# Designing a minibinder against a bacterial PIN domain

The target is a bacterial PIN domain-containing protein, possibly just one domain of it.

Target sequence: MNHTPYPVVLDACVLYPSFLRDLLIRLGLTGLYQPKWSAIIENEWQRHLLANRTDLTEDQIQRTAMLMNKAVPDAMVTGFEPLIDSIDLPDVDDRHVAAAAVRSNAEIIVTFNLKDFLAPALDAFGIEALHPDDFG

Starting binder, 93 residues: QSKPLRELLELLAEAGGSEDELYAAVKEILESISEEEFDRFIEELFADDPELRKDYRRVKKLVKAFARKSGMDYSKAMVYQRVAFLIVLMAQQ

Computed backbone of the complex, before any changes:
């Protein structure tokens, strides 16, 4: 069996709050799990920050993303886009998150939008969605 | 408060070393403190910050799930969670 840390896709909504984001990244650096995200996930949380945090500049938001990718260089998932249309989720806009999970062999997606990921298609891939507030 | 928690507060107040030095010192102290003791410490210290306490609980639950999936020892995973929480707090000062 491979001893590689467990891959987990982090949805944009979980990366938006700065304190939670920093905690999750630090936990990944300990080797507890292997954080995964994508360019699409990155663009989503960056747009949300820019739209909702008038105290933050574009340069500050771009620097945050650069530091995240420097800290966890293996987190960026590529090559998942051809899978997006094959993922049968209720919300088309969430399919890219599941596609990235399939591409990276992640068995967990962490999200605040749990009901958007409770579809039989994810069970077929062995993917479980976890909500930080509802788990426990 | 317990003596290990007082030592932790003193380390946090005097932290001027590298993250690695802080991590090693904090990890040793946290291994001597029960999960219940640490949870109480966080609830008391941040009584006025319900969002931070909520994030603490969120990550604690995720770490338990990650440890279960990976087969990592729960007590070891909980120490990692507590160290990460304290380091991020230091960085956000």
């Amino acid at each position: 069996m491979n001893h590689t840390p467990y891959p987990v896709v982090l949805d944009a909504c979980v990366l938006y709050p700065s304190f939670l984001r920093d905690l999750l990244i630090r936990l990944g650096l300990t080797g507890l799990y292997q954080p995964k995200w994508s360019a699409i996930i990155e663009n989503e949380w960056q747009r949300h920050l820019l739209a909702n945090r008038t105290d933050l500049t574009e340069d500050q938001i771009q620097r945050t993303a650069m530091l995240m990718n420097k800290a966890v260089p293996d987190a960026m998932v590529t090559g998942f886009e051809p899978l997006i249309d094959s993922i049968d989720l209720p919300d088309v806009d969430d399919r890219h998150v599941a596609a990235a999970a399939v591409r990276s062999n992640a068995e967990i997606i962490v999200t605040f939008n749990l009901k958007d990921f409770l579809a039989p298609a994810l069970d077929a891939f062995g993917i479980e969605a976890l909500h930080p507030d509802d788990f426990g | 408060q317990s003596k290990p928690l007082r030592e932790l507060l003193e380390l946090l107040a005097e932290a001027g070393g590298s993250e690695d030095e802080l991590y090693a010192a904090v990890k040793e102290i946290l291994e001597s403190i029960s999960e219940e003791e640490f949870d109480r410490f966080i609830e008391e210290l941040f009584a006025d910050d319900p969002e931070l306490r909520k994030d603490y609980r969120r990550v604690k639950k995720l770490v338990k799930a990650f440890a279960r999936k990976s087969g990592m020892d729960y007590s070891k995973a909980m120490v990692y969670q507590r160290v990460a929480f304290l380091i991020v707090l230091m960085a956000q000062q």

The site combines a helical stretch of the target, including F19, D22, L23, R26, L27 and T30, with strand and loop residues such as L32, V110, E128, P132 and D133. The binder meets it mainly through helices 4 and 5.

All structures and effects here come from a prediction model's assessment of the interface, not from measurement. Each step mutates the binder and compares the variant with the running best, initially the starting design.

## Step 1

Does binding rise after Y80→R?

Prediction: No, it stays flat, and the mutation is dropped. Y80, on helix 5, rests against target T30. Arginine keeps that contact and adds hydrogen bonds to the backbone of target T30 and G31, apparently to no net benefit.

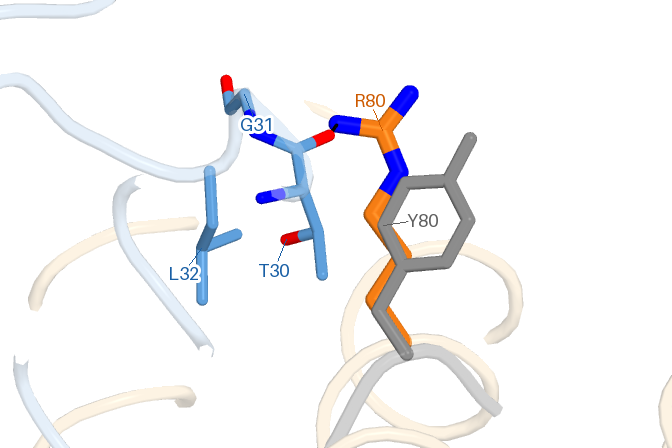
Y80→R beside target T30, G31 and L32, with the old side chain gray, the new one orange and target residues blue. The close-ups each come from a single predicted structure, whose polar contacts are dashed; only those that persist from model to model count as bonds in the text.

## Step 2

Does R57→W hurt or help binding to the target?

Prediction: It helps, and this variant becomes the running best. Neither arginine nor tryptophan at this helix 4 position makes lasting contact with the target, so the contacts do not explain the gain.

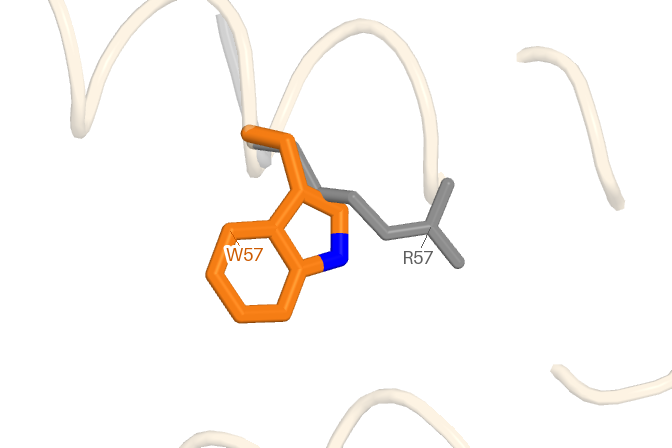
R57→W, with no target residue near enough to draw.

## Step 3

Would A65→S, K69→E, M72→R and L89→I together hurt how the binder sticks?

Prediction: Yes, they should hurt, and the set is discarded. On helix 4, K69 lies against target Y6 and I108 and forms a salt bridge with E128. Glutamate loses these contacts and puts like charges together, a plausible cause, though not an isolated one. Binder R72 gains a hydrogen bond to the target G31 backbone, while positions 65 and 89 change little.

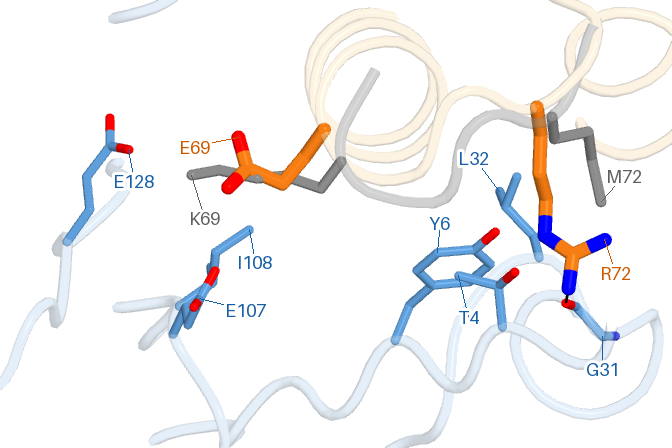
M72→R and K69→E near target Y6, G31, L32, I108 and E128.

## Step 4

Does the variant with E19→V, R58→P, F66→L and F85→L show enhanced affinity over the running best?

Prediction: No, diminished, so it is set aside. The binder loses its salt bridges from E19 to target R26 and from R58 to target D133. Leucine at 66 no longer reaches target V8, I108 or V110, though leucine at 85 keeps its partners. Proline may also strain helix 4, and the blame cannot be apportioned.

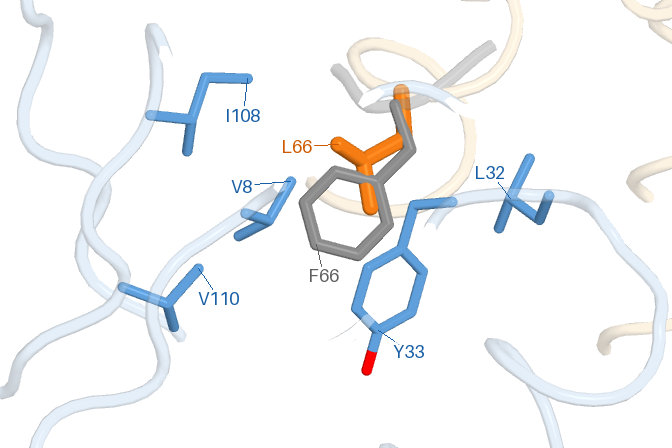
F66→L among target V8, L32, Y33, I108 and V110.

## Step 5

What is K54→R likely to do to binding?

Prediction: Likely nothing, and lysine stays. K54, on helix 4, has no persistent target partner. Arginine preserves the charge and only grazes target D133.

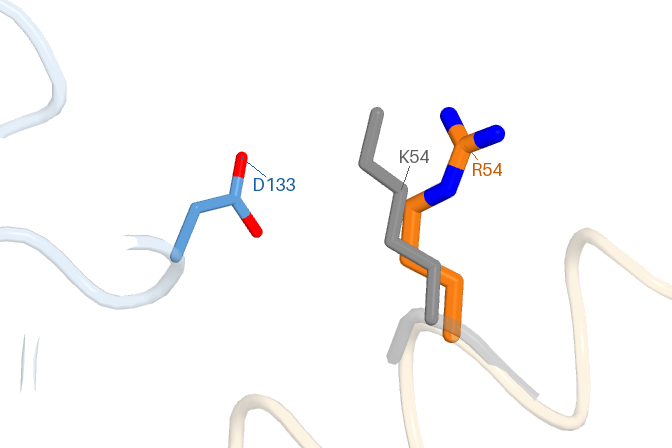
K54→R near target D133.

## Step 6

Would L62→Y with A84→P hurt the binder's grip?

Prediction: Yes, they would weaken it severely, and both are rejected. L62 ordinarily sits against target V110 and P132, and A84 against target R26 and L27, but the variant cannot be placed reliably. Tyrosine may crowd the interface, proline may distort helix 5, or both.

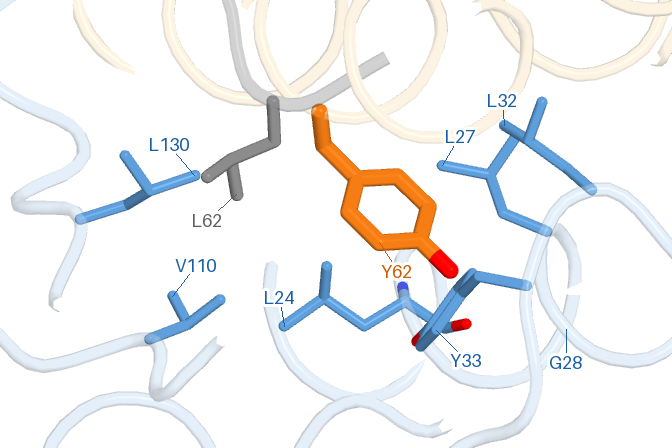
L62→Y laid onto the earlier design's pose, near target L24, L27, L32, Y33, V110 and L130.

## Step 7

Does binding rise after K69→P?

Prediction: No, it falls, so lysine remains. Proline still touches target Y6 but loses the backbone hydrogen bond to it, the contact with I108 and the salt bridge to E128. Together with step 3, this suggests that a long, positive side chain suits the position, although proline could also disturb the helix.

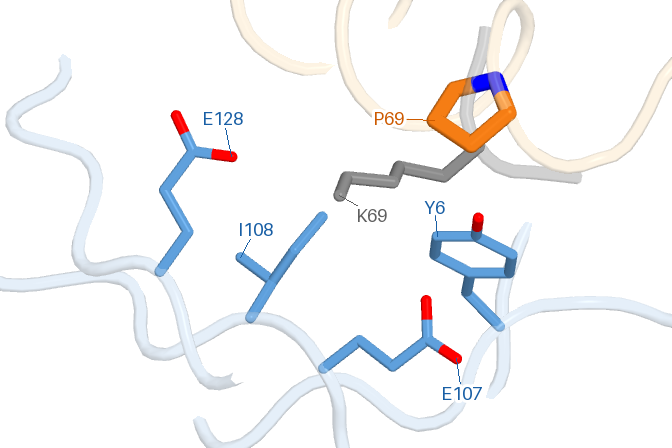
K69→P beside target Y6, E107, I108 and E128.

## Step 8

Does A84→S hurt or help binding?

Prediction: It helps, and serine joins the running best. Like alanine, it nestles against target R26 and L27, and no new hydrogen bond to the target appears. Binder K69 even loses its backbone bond to target Y6. A small residue seems to fit here, but the contacts leave serine's advantage unexplained.

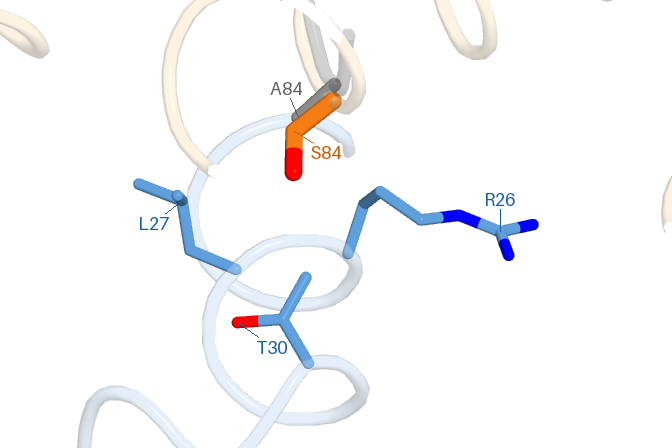
A84→S next to target R26, L27 and T30.

## Step 9

Would V88→F hurt how the binder sticks?

Prediction: Yes, it should hurt, and valine is retained. V88, on helix 5, fits among target F19, D22, L23 and R26. Phenylalanine loses R26, while binder L89 and Q92 both lose target F19, and Q92 its hydrogen bond to target D22. The larger ring probably pushes this end of the helix away.

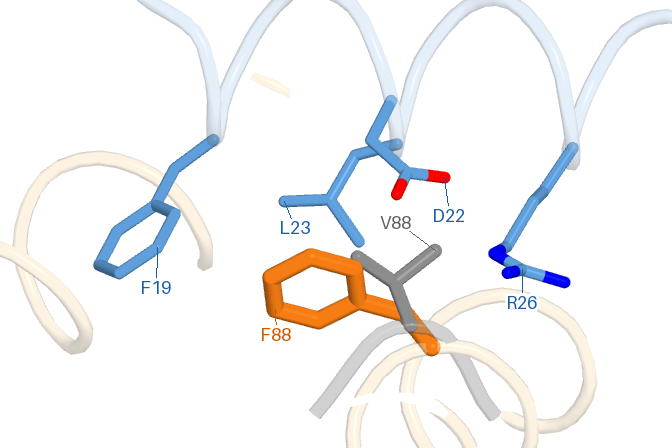
V88→F among target F19, D22, L23 and R26.

## Step 10

Does the variant with K61→S, I87→V, L89→A and Q92→H show enhanced affinity?

Prediction: Yes, enhanced, and all four mutations carry forward. The smaller residues at 61, 87 and 89 still meet target F135, R26 and F19, respectively. Histidine at 92 keeps glutamine's contact with target F19 and hydrogen bond to D22, and also reaches S18. That may contribute, but the credit belongs to the set.

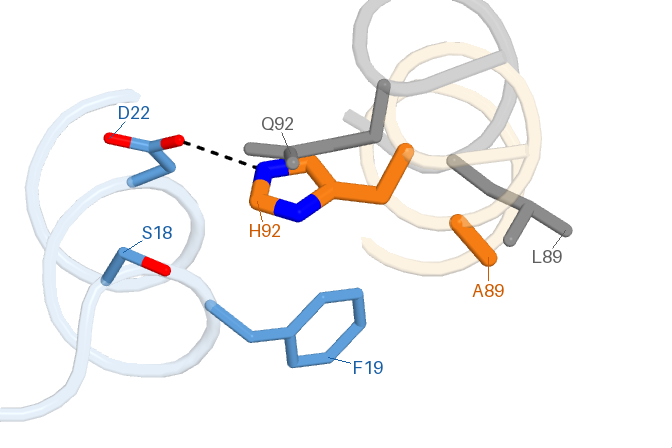
Q92→H and L89→A beside target S18, F19 and D22.

## Step 11

What is V59→Q likely to do to binding?

Prediction: Likely diminish it sharply, so valine stays. V59, on helix 4, presses against target L23 and L27, and with glutamine no dependable binding arrangement emerges. A longer, polar side chain probably fits poorly against leucines, which offer its amide no hydrogen-bond partners.

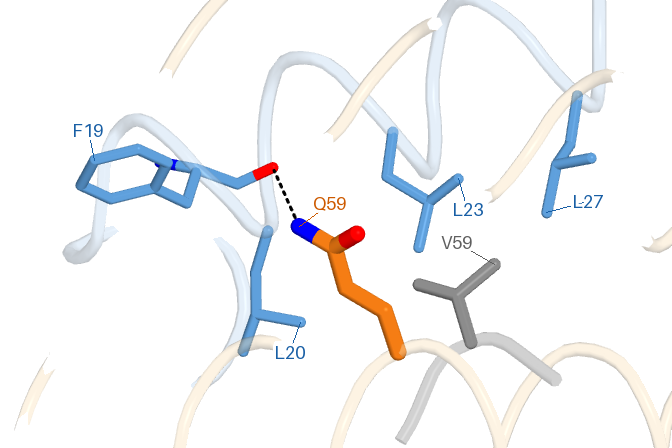
V59→Q near target F19, L20, L23 and L27.

## Step 12

Would R58→Y hurt the binder's grip?

Prediction: No, binding should hold steady, and the running best is unchanged. Tyrosine gives up the salt bridge to target D133, keeps F112 and P132, and spreads onto L20, V110, H131 and F135. Binder L62 meanwhile loses target P132. The added packing may simply offset the losses.

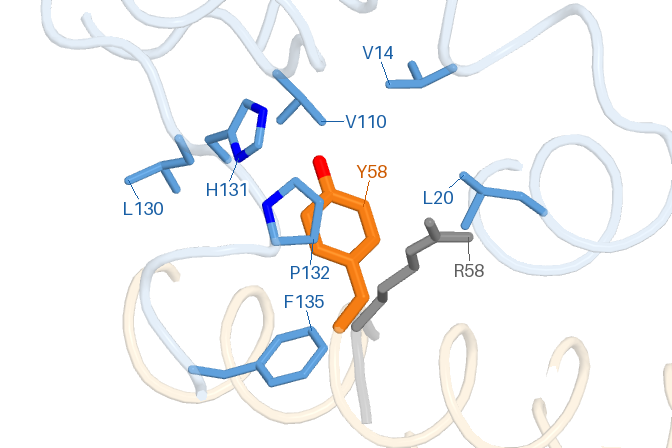
R58→Y among target L20, V110, H131, P132 and F135.

## Step 13

Does binding rise after Y80→E?

Prediction: No, it stays flat, and tyrosine is kept. Glutamate touches target T30 and also L32, which binder F66 stops contacting. With aromatic, positive and negative residues all faring alike, position 80 appears tolerant.

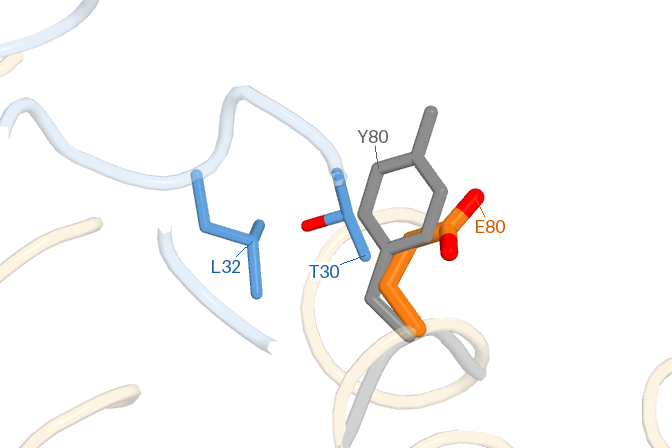
Y80→E beside target T30 and L32.

## Step 14

Do A65→N and F85→H together hurt or help binding?

Prediction: They hurt badly, and neither is kept. A65 only brushes target L130, whereas F85 lies against target F19 and L23. The variant's position on the target is too uncertain to read contacts from. Polar histidine on that greasy patch is a reasonable suspect, but asparagine may contribute.

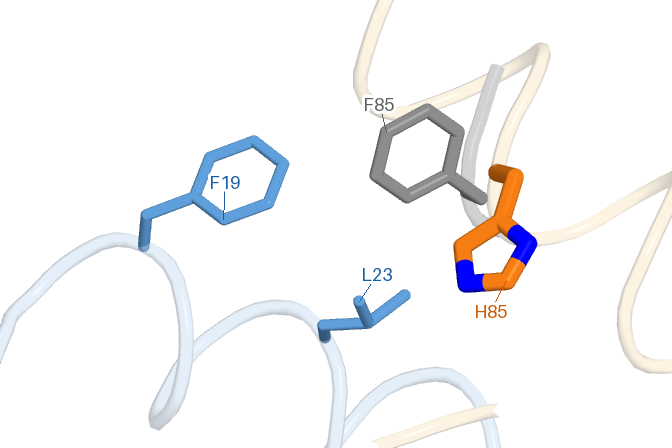
F85→H laid onto the earlier design's pose, beside target F19 and L23.

## Step 15

Would L62→K, F66→W, S84→T and H92→A together hurt how the binder sticks?

Prediction: Yes, they should hurt greatly, and the set is dropped. No trustworthy complex results. Lysine brings charge to the nonpolar spot by target V110, L130 and P132, and tryptophan adds bulk by L32 and Y33. Threonine adds a branch near target R26 and L27, and alanine cannot reproduce histidine's bond to D22. Any of these could matter.

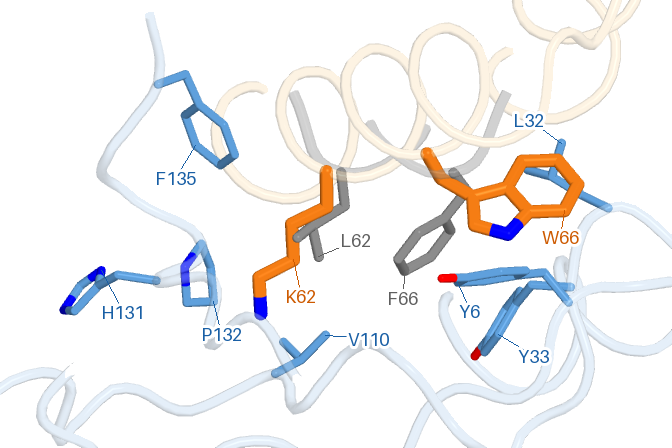
F66→W and L62→K laid onto the earlier design's pose, near target L32, Y33, V110, P132 and F135.

## Step 16

Does the variant with Q81→F and A91→K show enhanced affinity?

Prediction: Yes, enhanced, and it becomes the running best. Both positions lie on helix 5. Phenylalanine, like glutamine, only skims target L27. Lysine puts a positive charge near target R26, where alanine had no regular partner, and binder V59 loses target L27. None of this accounts for the gain.

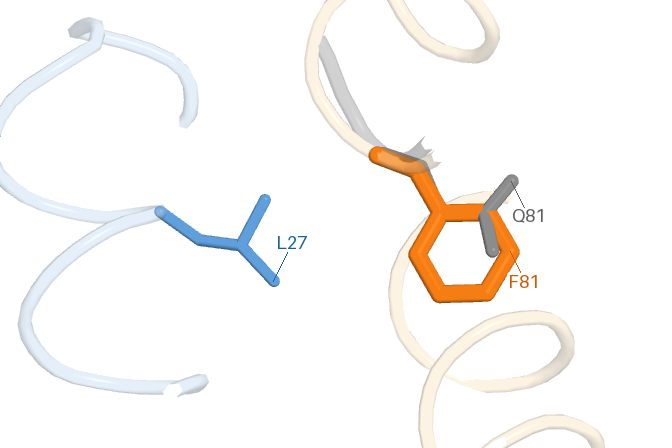
Q81→F near target L27.

## Step 17

What are K54→E, V59→A, L62→E and V88→I together likely to do to binding?

Prediction: Likely diminish it drastically, so all are discarded. The variant has no convincing placement. Alanine offers target L23 less surface than valine does, and glutamate at 62 brings charge toward nonpolar target V110 and P132. These are plausible causes, though inseparable from the changes at 54 and 88.

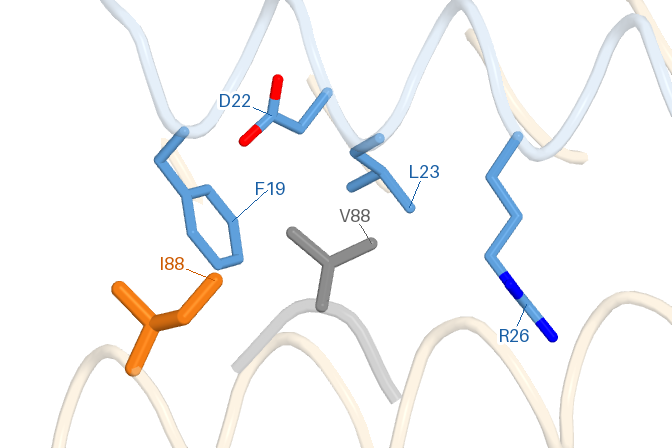
V88→I laid onto the earlier design's pose, among target F19, D22, L23 and R26.

## Step 18

Would L22→F, K54→A, A77→I and V88→I together hurt the binder's grip?

Prediction: Yes, they would weaken it, and the running best stands. Binder position 22 loses a faint contact with target R26, position 54 remains unengaged, and I77 settles more fully against target L32. I88 keeps all of valine's partners. The contacts reveal no clear cause.

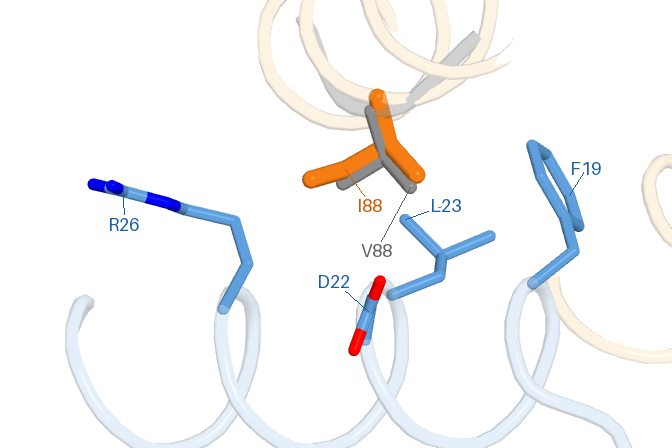
V88→I among target F19, D22, L23 and R26.

## Step 19

Does binding rise after R58→Q?

Prediction: No, it stays flat, and arginine remains. Glutamine keeps target P132, loses F112 and replaces the salt bridge to D133 with a hydrogen bond. As in step 12, a positive charge here appears dispensable.

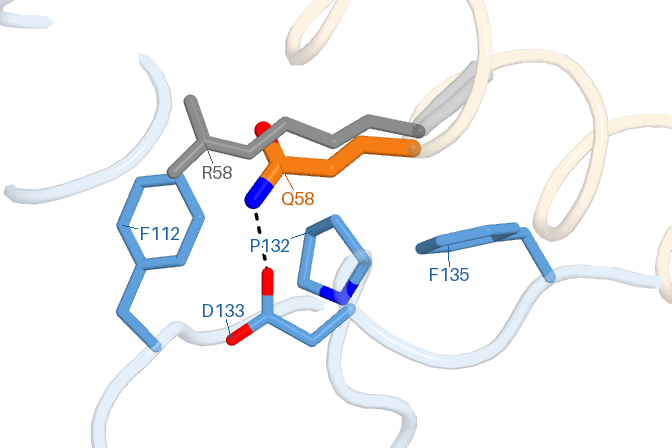
R58→Q beside target F112, P132, D133 and F135.

## The resulting design

The overall best comes from step 16 and carries R57→W, K61→S, Q81→F, A84→S, I87→V, L89→A, A91→K and Q92→H. It is predicted to bind far better than the starting design, and its interface is modelled with confidence.

Final sequence: QSKPLRELLELLAEAGGSEDELYAAVKEILESISEEEFDRFIEELFADDPELRKDYWRVKSLVKAFARKSGMDYSKAMVYFRVSFLVVAMKHQ

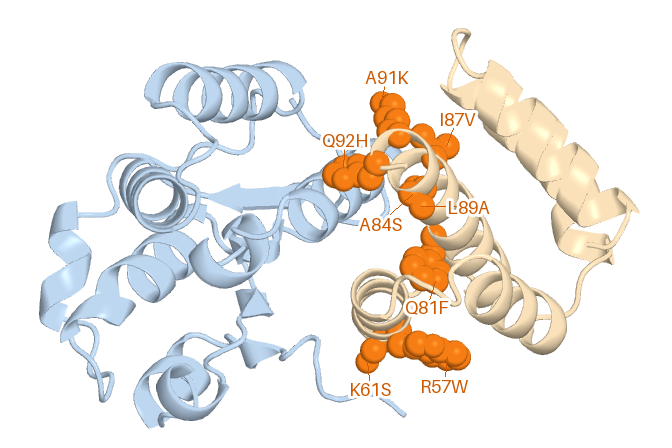
The final complex, with the target pale blue, the binder pale orange and side chains that differ from the start as orange spheres.

## What does this target want from a binder?

The predictions favor a nonpolar center of well-fitted side chains. Binder V59, F85 and V88 cover the patch around target F19 and L23, while binder L62 and F66 cover the surface around target L32, V110 and P132. Single mutations support valine at 59 and 88. The case for L62, F66 and F85 rests on combined mutations and is less certain.

Around this center, the predictions favor lysine at binder 69, opposite target E128, and a small serine at 84, against target R26 and L27. Histidine at 92, bonded to target D22, belongs to a favorable set that also shortens binder positions 61, 87 and 89. W57 and the F81 and K91 pair improve predicted binding for reasons the contacts do not show.

Binder positions 58 and 80 tolerate varied side chains, but new contacts there bring no predicted gain. The changes to avoid are polar or charged residues in the nonpolar center, a bulky ring at 88, loss of the lysine at 69, and proline in the contacting helices.